# A nanobody against a Streptosporangiaceae HD phosphohydrolase

The nanobody covered a largely helical surface, mixing hydrophobic and acidic side chains, on a metal-dependent phosphohydrolase (HD subdomain protein) from Streptosporangiaceae. All structures and binding effects here came from computation, not experiment.

Target, possibly one domain of the protein: MARAGSSDCSTIETSQDVPGRTLEVPQGPAFIVNRMGQAEWARELARTILEEPLPRRWAHSQGVAAKAESLVPILGEEADLLIAAAWLHDIGYAPDLVDTGFHPLDGARYLRDVVEADGRLCRLVAHHTCAVNEARNRDLFDALTSEFGQERPELVEALTYCDMTTGPDGVPLDVTERLAEIHSRYGPEHLVSRSITASTPYILSAVRTVQAALEQSQTA

Starting nanobody: QVQLQESGGGLVQAGGSLRLSCAASGIISDKDLLAWYRQTPGKQRERIAIIFGPEFAMYVDSVKGRFTISRDDAKNTMYLQMNSLIPEDTAVYYCNLAETKRGRHRPFWGRGTQVTVSS

Backbone model:
């Protein structure tokens, strides 16, 4: 086995703690400007970064954020953080933010170093949609995991659900249609397609888990 | 390399107003994050206002409603309008520009300007 740590994204049972690799981002007043409005400033930041250079990614981010808003019934106070992460998850694609070419890492580093955003937000963006599997295929696993820890499994699953049930133009899609769209766009031999293939068991499990929680909240 | 220079600080009576200016040596992009910080002796530097793009601003609660951050792209200058000043606003004020190009972020700081609010 070439790399450890993929187990958190390969199966649902791998949400156990990963020893010795987490780098805590300091938290304090400088990282939280407005507790009631983290989602609001995240939207405006995402618009500033994405709307002009990448209008399709901007549309996608709007759709992912809208899906995140539908999870308020199951996330309560955590929903604001999820919605902020949904707005910001793809900012690393923006030309001015590209450094490694790996958008989860590039976006999270911008949030940490430039925005001085909440550490939990940075971790969600860094690891969105099984980023560790793509990181391995890019030789960036050590960089990603040494700089950013995993967030709570419920939030990581929720963000995966939102991203993987939203199409590239921001329109809701079934997860199987979304997976097919990604493979069609990149082709089966592209590193992104191989990474998504490795992540598919986790993605399907996360989507089922969130859907079940939503159904349960509506019958309770 | 961008150089930043604050001006407009000084001594002011409680209830008064000041306008701080921060001149940049280069062009300010709407993708640059612009901020004002302040620092009192013995405390950590506090970010009190930020502006994203041309119009979106955020403030900490202690200055919201009294302070306004703005930018003038034609002059490569940002401002902090400070109204209804209280002695607790006494600090060194710093402007900050976070430039992000080609995936690299480069923070630039001014040298600071003293604001003293007397009772």
């Amino acid at each position: 086995m070439a790399r450890a740590g993929s187990s958190d994204c390969s199966t649902i049972e791998t949400s156990q703690d990963v020893p010795g690799r987490t780098l805590e981002v300091p938290q304090g007043p400088a990282f939280i400007v407005n507790r009631m409005g983290q989602a609001e400033w995240a939207r405006e930041l995402a618009r500033t970064i994405l709307e002009e250079p990448l209008p399709r990614r901007w549309a996608h981010s709007q759709g992912v954020a809208a899906k995140a808003e539908s999870l308020v019934p199951i996330l309560g106070e955590e929903a604001d953080l999820l919605i902020a992460a949904a707005w910001l998850h793809d900012i690393g694609y923006a030309p001015d933010l590209v450094d490694t070419g790996f958008h989860p890492l590039d976006g999270a580093r911008y949030l940490r170093d430039v925005v001085e955003a909440d550490g939990r937000l940075c971790r969600l963006v860094a690891h969105h949609t099984c980023a560790v599997n793509e990181a391995r295929n890019r030789d960036l696993f050590d960089a990603l995991t040494s700089e950013f820890g995993q967030e709570r499994p419920e939030l990581v699953e929720a963000l995966t659900y939102c991203d993987m049930t939203t199409g590239p133009d921001g329109v809701p899609l079934d997860v199987t249609e979304r997976l097919a769209e990604i493979h069609s766009r990149y082709g089966p031999e592209h590193l992104v397609s191989r990474s998504i293939t490795a992540s598919t068991p986790y993605i399907l499990s996360a989507v089922r888990t969130v859907q079940a929680a939503l159904e349960q909240s509506q019958t309770a | 390399q961008v150089q930043l220079q604050e001006s407009g600080g000084g001594l002011v009576q409680a209830g008064g107003s000041l306008r701080l200016s921060c001149a940049a040596s280069g062009i300010i992009s709407d993708k640059d994050l612009l901020a004002w910080y302040r620092q009192t002796p013995g405390k950590q530097r506090e970010r009190i206002a930020i502006i994203f793009g041309p119009e979106f601003a955020m403030y900490v609660d202690s200055v919201k409603g009294r302070f306004t951050i703005s930018r003038d792209d034609a002059k490569n200058t940002m401002y902090l309008q400070m109204n209804s000043l209280i002695p607790e606003d006494t600090a060194v004020y710093y402007c900050n520009l976070a430039e992000t190009k080609r995936g690299r972020h480069r923070p630039f700081w001014g040298r600071g300007t003293q604001v003293t609010v007397s009772s």

Numbering is sequential along each chain, with no antibody scheme applied. The site included the target's helical W41, L45, T48, D96, Y110, V114 and V115, and loop residues such as E52 and V98. Each round made substitutions in the best design so far and was compared with it.

## Round 1

With E55D, M58L, E99R and P107F, computed binding went up sharply, and all four were kept. In CDR3, F107 reached the target's V114, whereas proline had held no steady contact. In CDR2, L58 retained methionine's contact with target W41 but lost V33. Positions 55 and 99 had no lasting contacts before or after. The added hydrophobic packing plausibly helped, though no substitution was isolated.

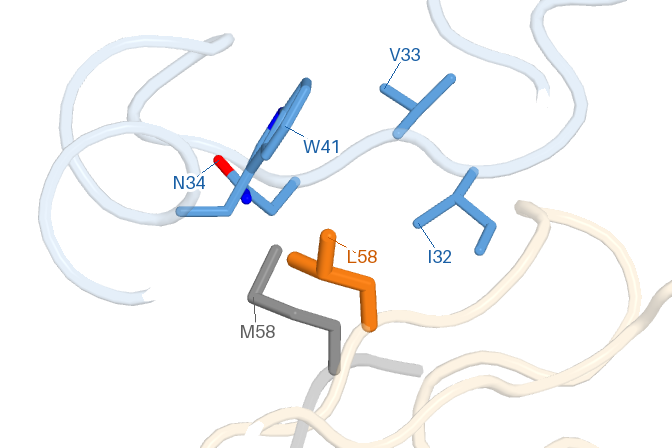
M58L beside target I32, V33, N34 and W41, with the old side chain gray, the new one orange and target residues blue. Throughout, dashed lines are the polar contacts of just the one model drawn; only those that persist from model to model count as bonds in the text.

## Round 2

The variant carrying F56N and A98L scored far below the best design so far. It could not be placed reliably on the target. In CDR2, F56 had rested against target E40, W41 and E44, a broad surface that a small polar asparagine would probably cover poorly. A98 had only grazed target V114, and leucine may have crowded that spot.

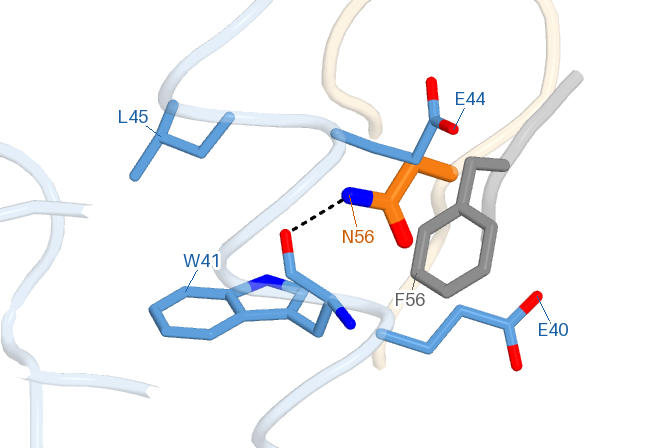
F56N with target E40, W41, E44 and L45.

## Round 3

F56L and T100I together were expected to reduce affinity greatly. L56 still met target W41 and E44 but lost E40, suggesting that leucine covered less than the flat ring. In CDR3, I100 kept threonine's contacts with target L97 and Y110 and added D96, a gain that did not rescue the pair.

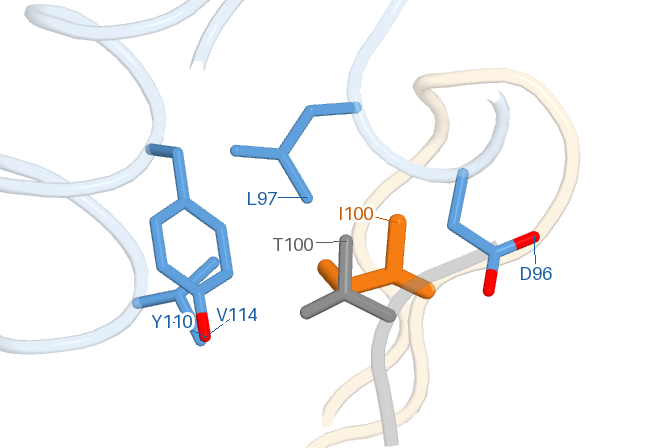
T100I with target D96, L97, Y110 and V114.

## Round 4

After L58A, K101Y, H105D and F107Y, computed binding went down. A58 exchanged target W41 for V33. In CDR3, D105 kept histidine's contact with V114 but lost Y110 and brought a negative charge near the target's D113, a likely repulsion. Y107 traded V114 packing for a hydrogen bond to the D113 backbone, while position 101 still only brushed D96.

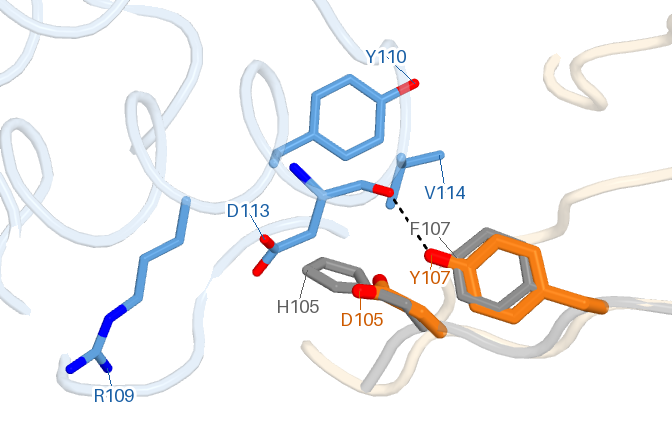
H105D and F107Y near target R109, Y110, D113 and V114.

## Round 5

Combining F52Y, F56L, Y59K and G103A gave a design that scored far lower. The pose moved, and both CDR2 positions 52 and 56 left target W41: Y52 lay against L45, and L56 against E44. K59 lost a faint contact with I32. In CDR3, glycine's backbone had hydrogen-bonded to target D96 and V98; alanine kept only the D96 bond and leaned on D99. Uncovering W41 may have been costly.

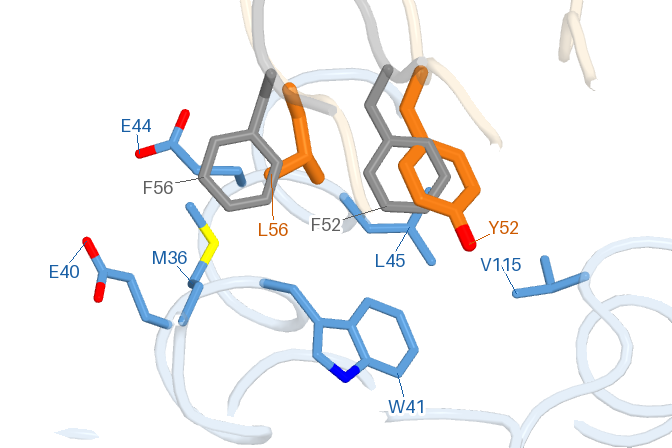
F52Y and F56L among target M36, E40, W41, E44, L45 and V115.

## Round 6

The CDR1 pair D30H and K31T was expected to enhance affinity and was carried forward. D30 had scarcely reached target T48; in the shifted pose, H30 hydrogen-bonded to E52. T31 gave up lysine's salt bridge with E52 and settled against T48. Removing a negative charge near this acidic surface may have helped, and the salt bridge proved dispensable in this pairing.

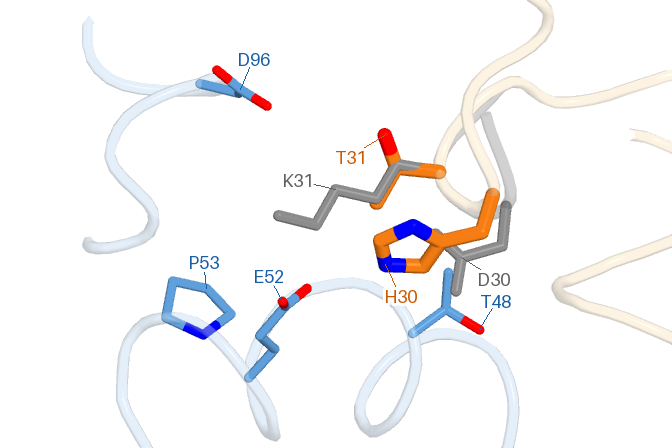
K31T and D30H with target T48, E52, P53 and D96.

## Round 7

Computed binding fell steeply with F52T and K101L. F52 had spanned target W41 and L45, but the shorter threonine reached only L45. Leucine at 101, like lysine, hardly met target D96. The lost aromatic contact was therefore the likelier cause.

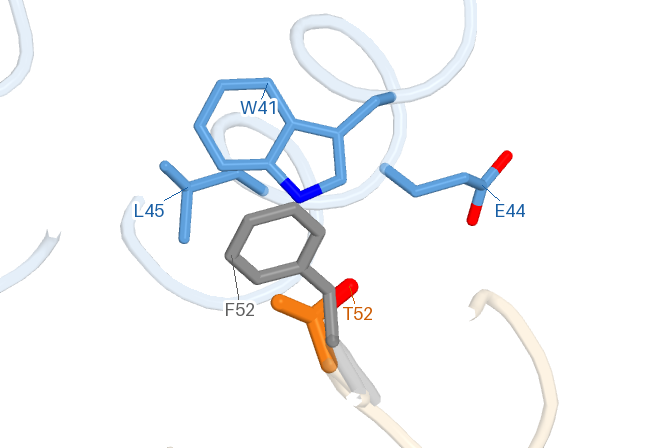
F52T by target W41, E44 and L45, with the old binder laid onto the new pose.

## Round 8

T31S with T100M scored far below the best design so far. Lacking threonine's methyl group, S31 only skimmed target T48. M100 kept L97 and Y110 and extended to V114, but the pose shifted and the binder's H105 lost target Y110. As in round 3, a larger residue at 100 gained contact in a weaker predicted binder, perhaps because space there was tight.

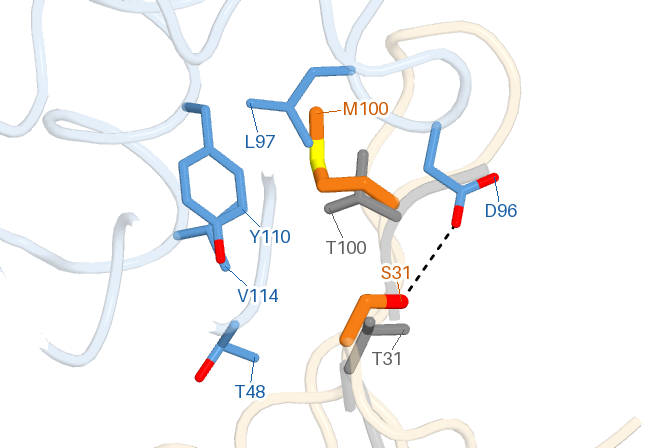
T100M and T31S with target T48, D96, L97, Y110 and V114.

## Round 9

H30Y and R102S left computed binding about level and were not kept. Y30 preserved the hydrogen bond to target E52 and added packing against T48 and E52 as the pose shifted. In CDR3, S102 made the same backbone hydrogen bond to target D96 as arginine, consistent with a bond that needs no long side chain.

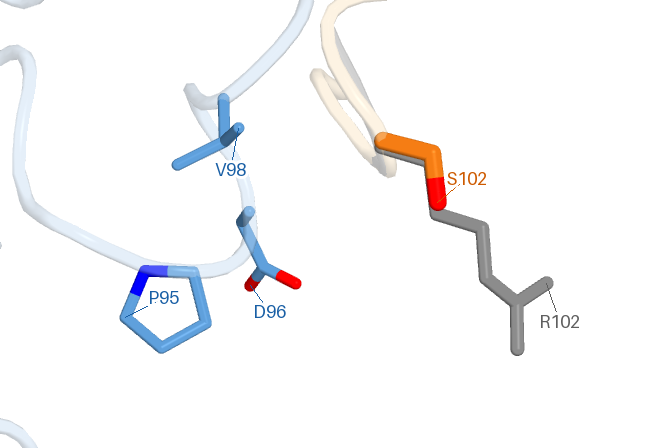
R102S next to target P95, D96 and V98.

## Round 10

The pair H30N and G103V was expected to reduce affinity substantially. N30 lost the hydrogen bond to target E52. V103 touched D99, but the pose moved and the backbone bonds from binder positions 102 and 103 to target D96 and V98 disappeared. Branched valine probably could not adopt the conformation or close approach that glycine allowed.

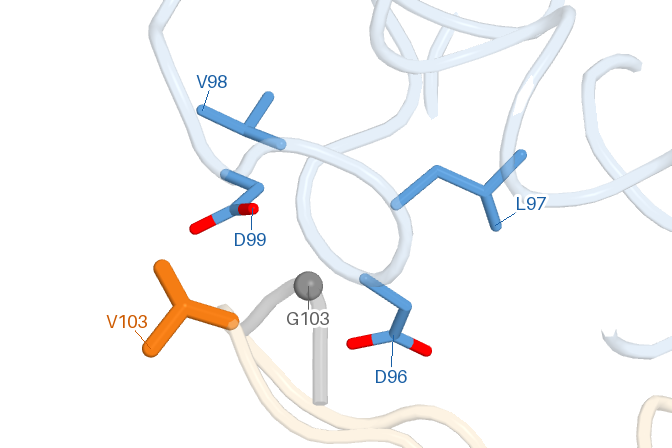
G103V with target D96, L97, V98 and D99.

## Round 11

T31K and F107P, both returns to starting residues, scored below the best design so far. K31 replaced packing against target T48 with a salt bridge, this time to D96. Proline lost phenylalanine's contacts with target L23 and V114. This supported the choices made in rounds 1 and 6 without showing which mattered more.

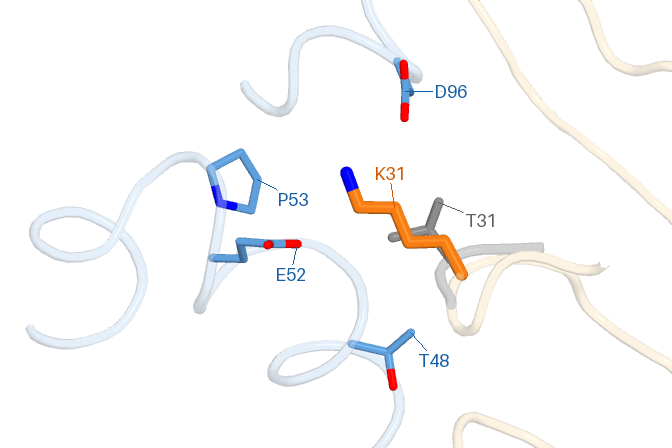
T31K amid target T48, E52, P53 and D96.

## Round 12

With L33I, F52K, R102D and G103A, computed binding dropped a long way. No dependable pose emerged, so the explanation rested on the old contacts. In CDR1, L33 had lain against target V115. Lysine would put a charge where F52 covered W41 and L45, aspartate at 102 would sit near the acidic D96, and alanine might again disturb glycine's backbone bonds.

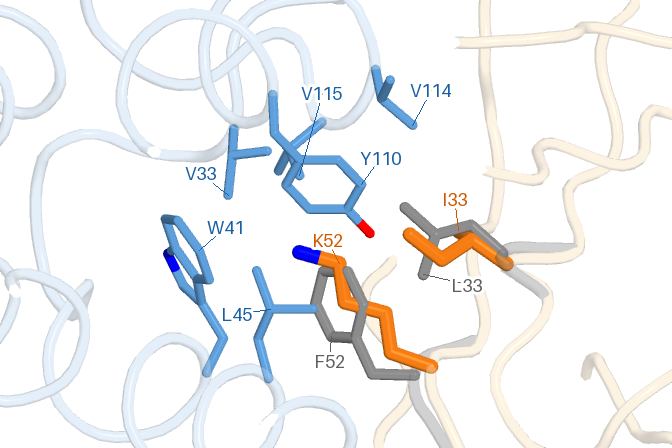
F52K and L33I with target V33, W41, L45, Y110, V114 and V115, the variant laid onto the earlier design's pose.

## Round 13

A57G plus R102S scored above the best design so far and took its place. Position 57 in CDR2 made no stable contact either way, and S102 retained the backbone bond to target D96. The binder's F52 gained target V115, possibly because glycine let CDR2 relax. The contacts explained little else, and R102S had also appeared in the level result of round 9, so credit remained uncertain.

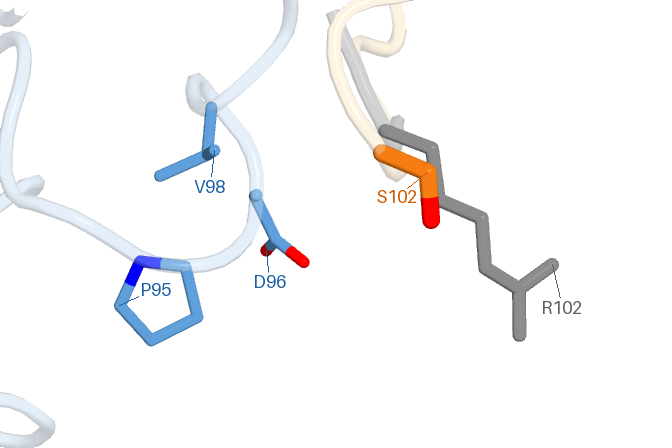
R102S alongside target P95, D96 and V98.

## Round 14

Introducing S102W and G103R lowered computed binding. W102 made only glancing contact with target D96, and R103 lay against D99 without forming a salt bridge. The backbone bonds to D96 and V98 were gone, suggesting that this bulky pair kept CDR3 from lying close to the target.

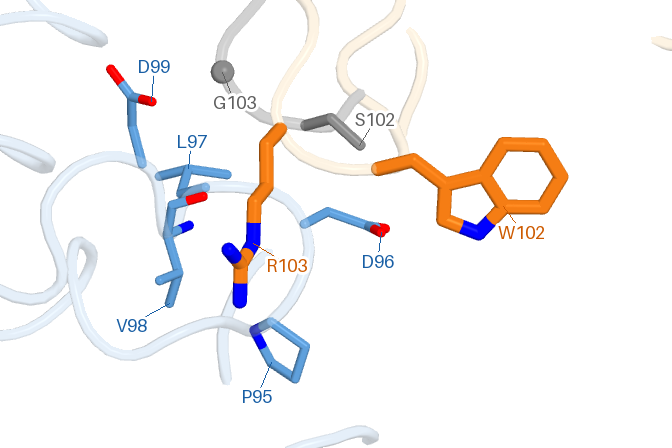
G103R and S102W with target P95, D96, L97, V98 and D99.

## Round 15

H30Y, L33H, G53L and F56Y were together expected to reduce affinity severely. The model found no trustworthy placement. Histidine would bring polarity to L33's site on target V114 and V115, leucine might crowd T48 where G53 had just reached it, and tyrosine would add a hydroxyl at F56's site near W41. Y30 was a weaker suspect, having been tolerated in round 9.

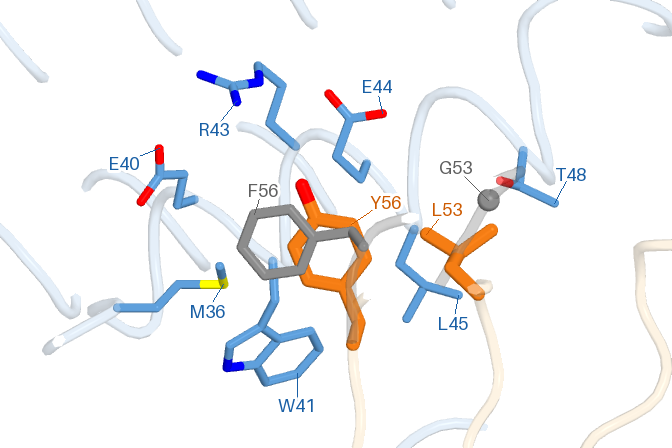
F56Y and G53L with target M36, E40, W41, R43, E44, L45 and T48.

## What the target wants from a binder

The best design overall came from round 13 and also carried the substitutions from rounds 1 and 6. It scored far above the start, with a confidently predicted interface.

Final nanobody: QVQLQESGGGLVQAGGSLRLSCAASGIISHTDLLAWYRQTPGKQRERIAIIFGPDFGLYVDSVKGRFTISRDDAKNTMYLQMNSLIPEDTAVYYCNLARTKSGRHRFFWGRGTQVTVSS

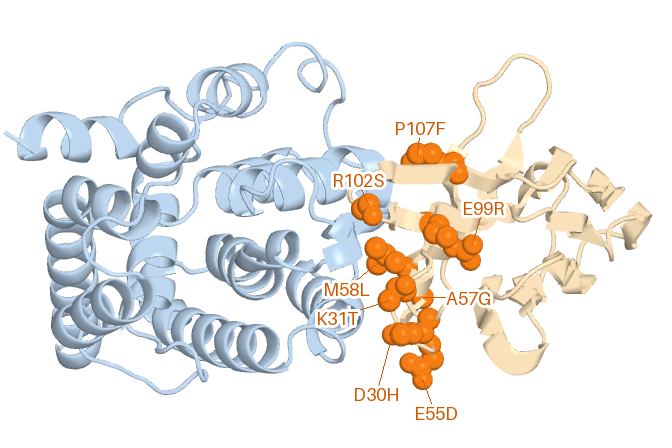
The whole final complex, with the target pale blue, the binder pale orange and side chains that differ from the start as orange spheres.

The predictions favored hydrophobic coverage of the target's helices. Binder F52, F56 and L58 surrounded target W41, and every variant replacing either phenylalanine scored far lower, though always with other substitutions present. Binder L33, H105 and F107 covered target V114. Binder R47, I50 and V60, never varied, met target F31, with R47 also hydrogen-bonding to the V115 backbone.

Elsewhere, the predictions favored compact residues: binder T31 against target T48, T100 against L97 and Y110, and S102 and G103 forming backbone bonds along D96 and V98. They argued against enlarging binder positions 100 or 103, uncovering target W41, or placing acidic side chains near target D96 and D113.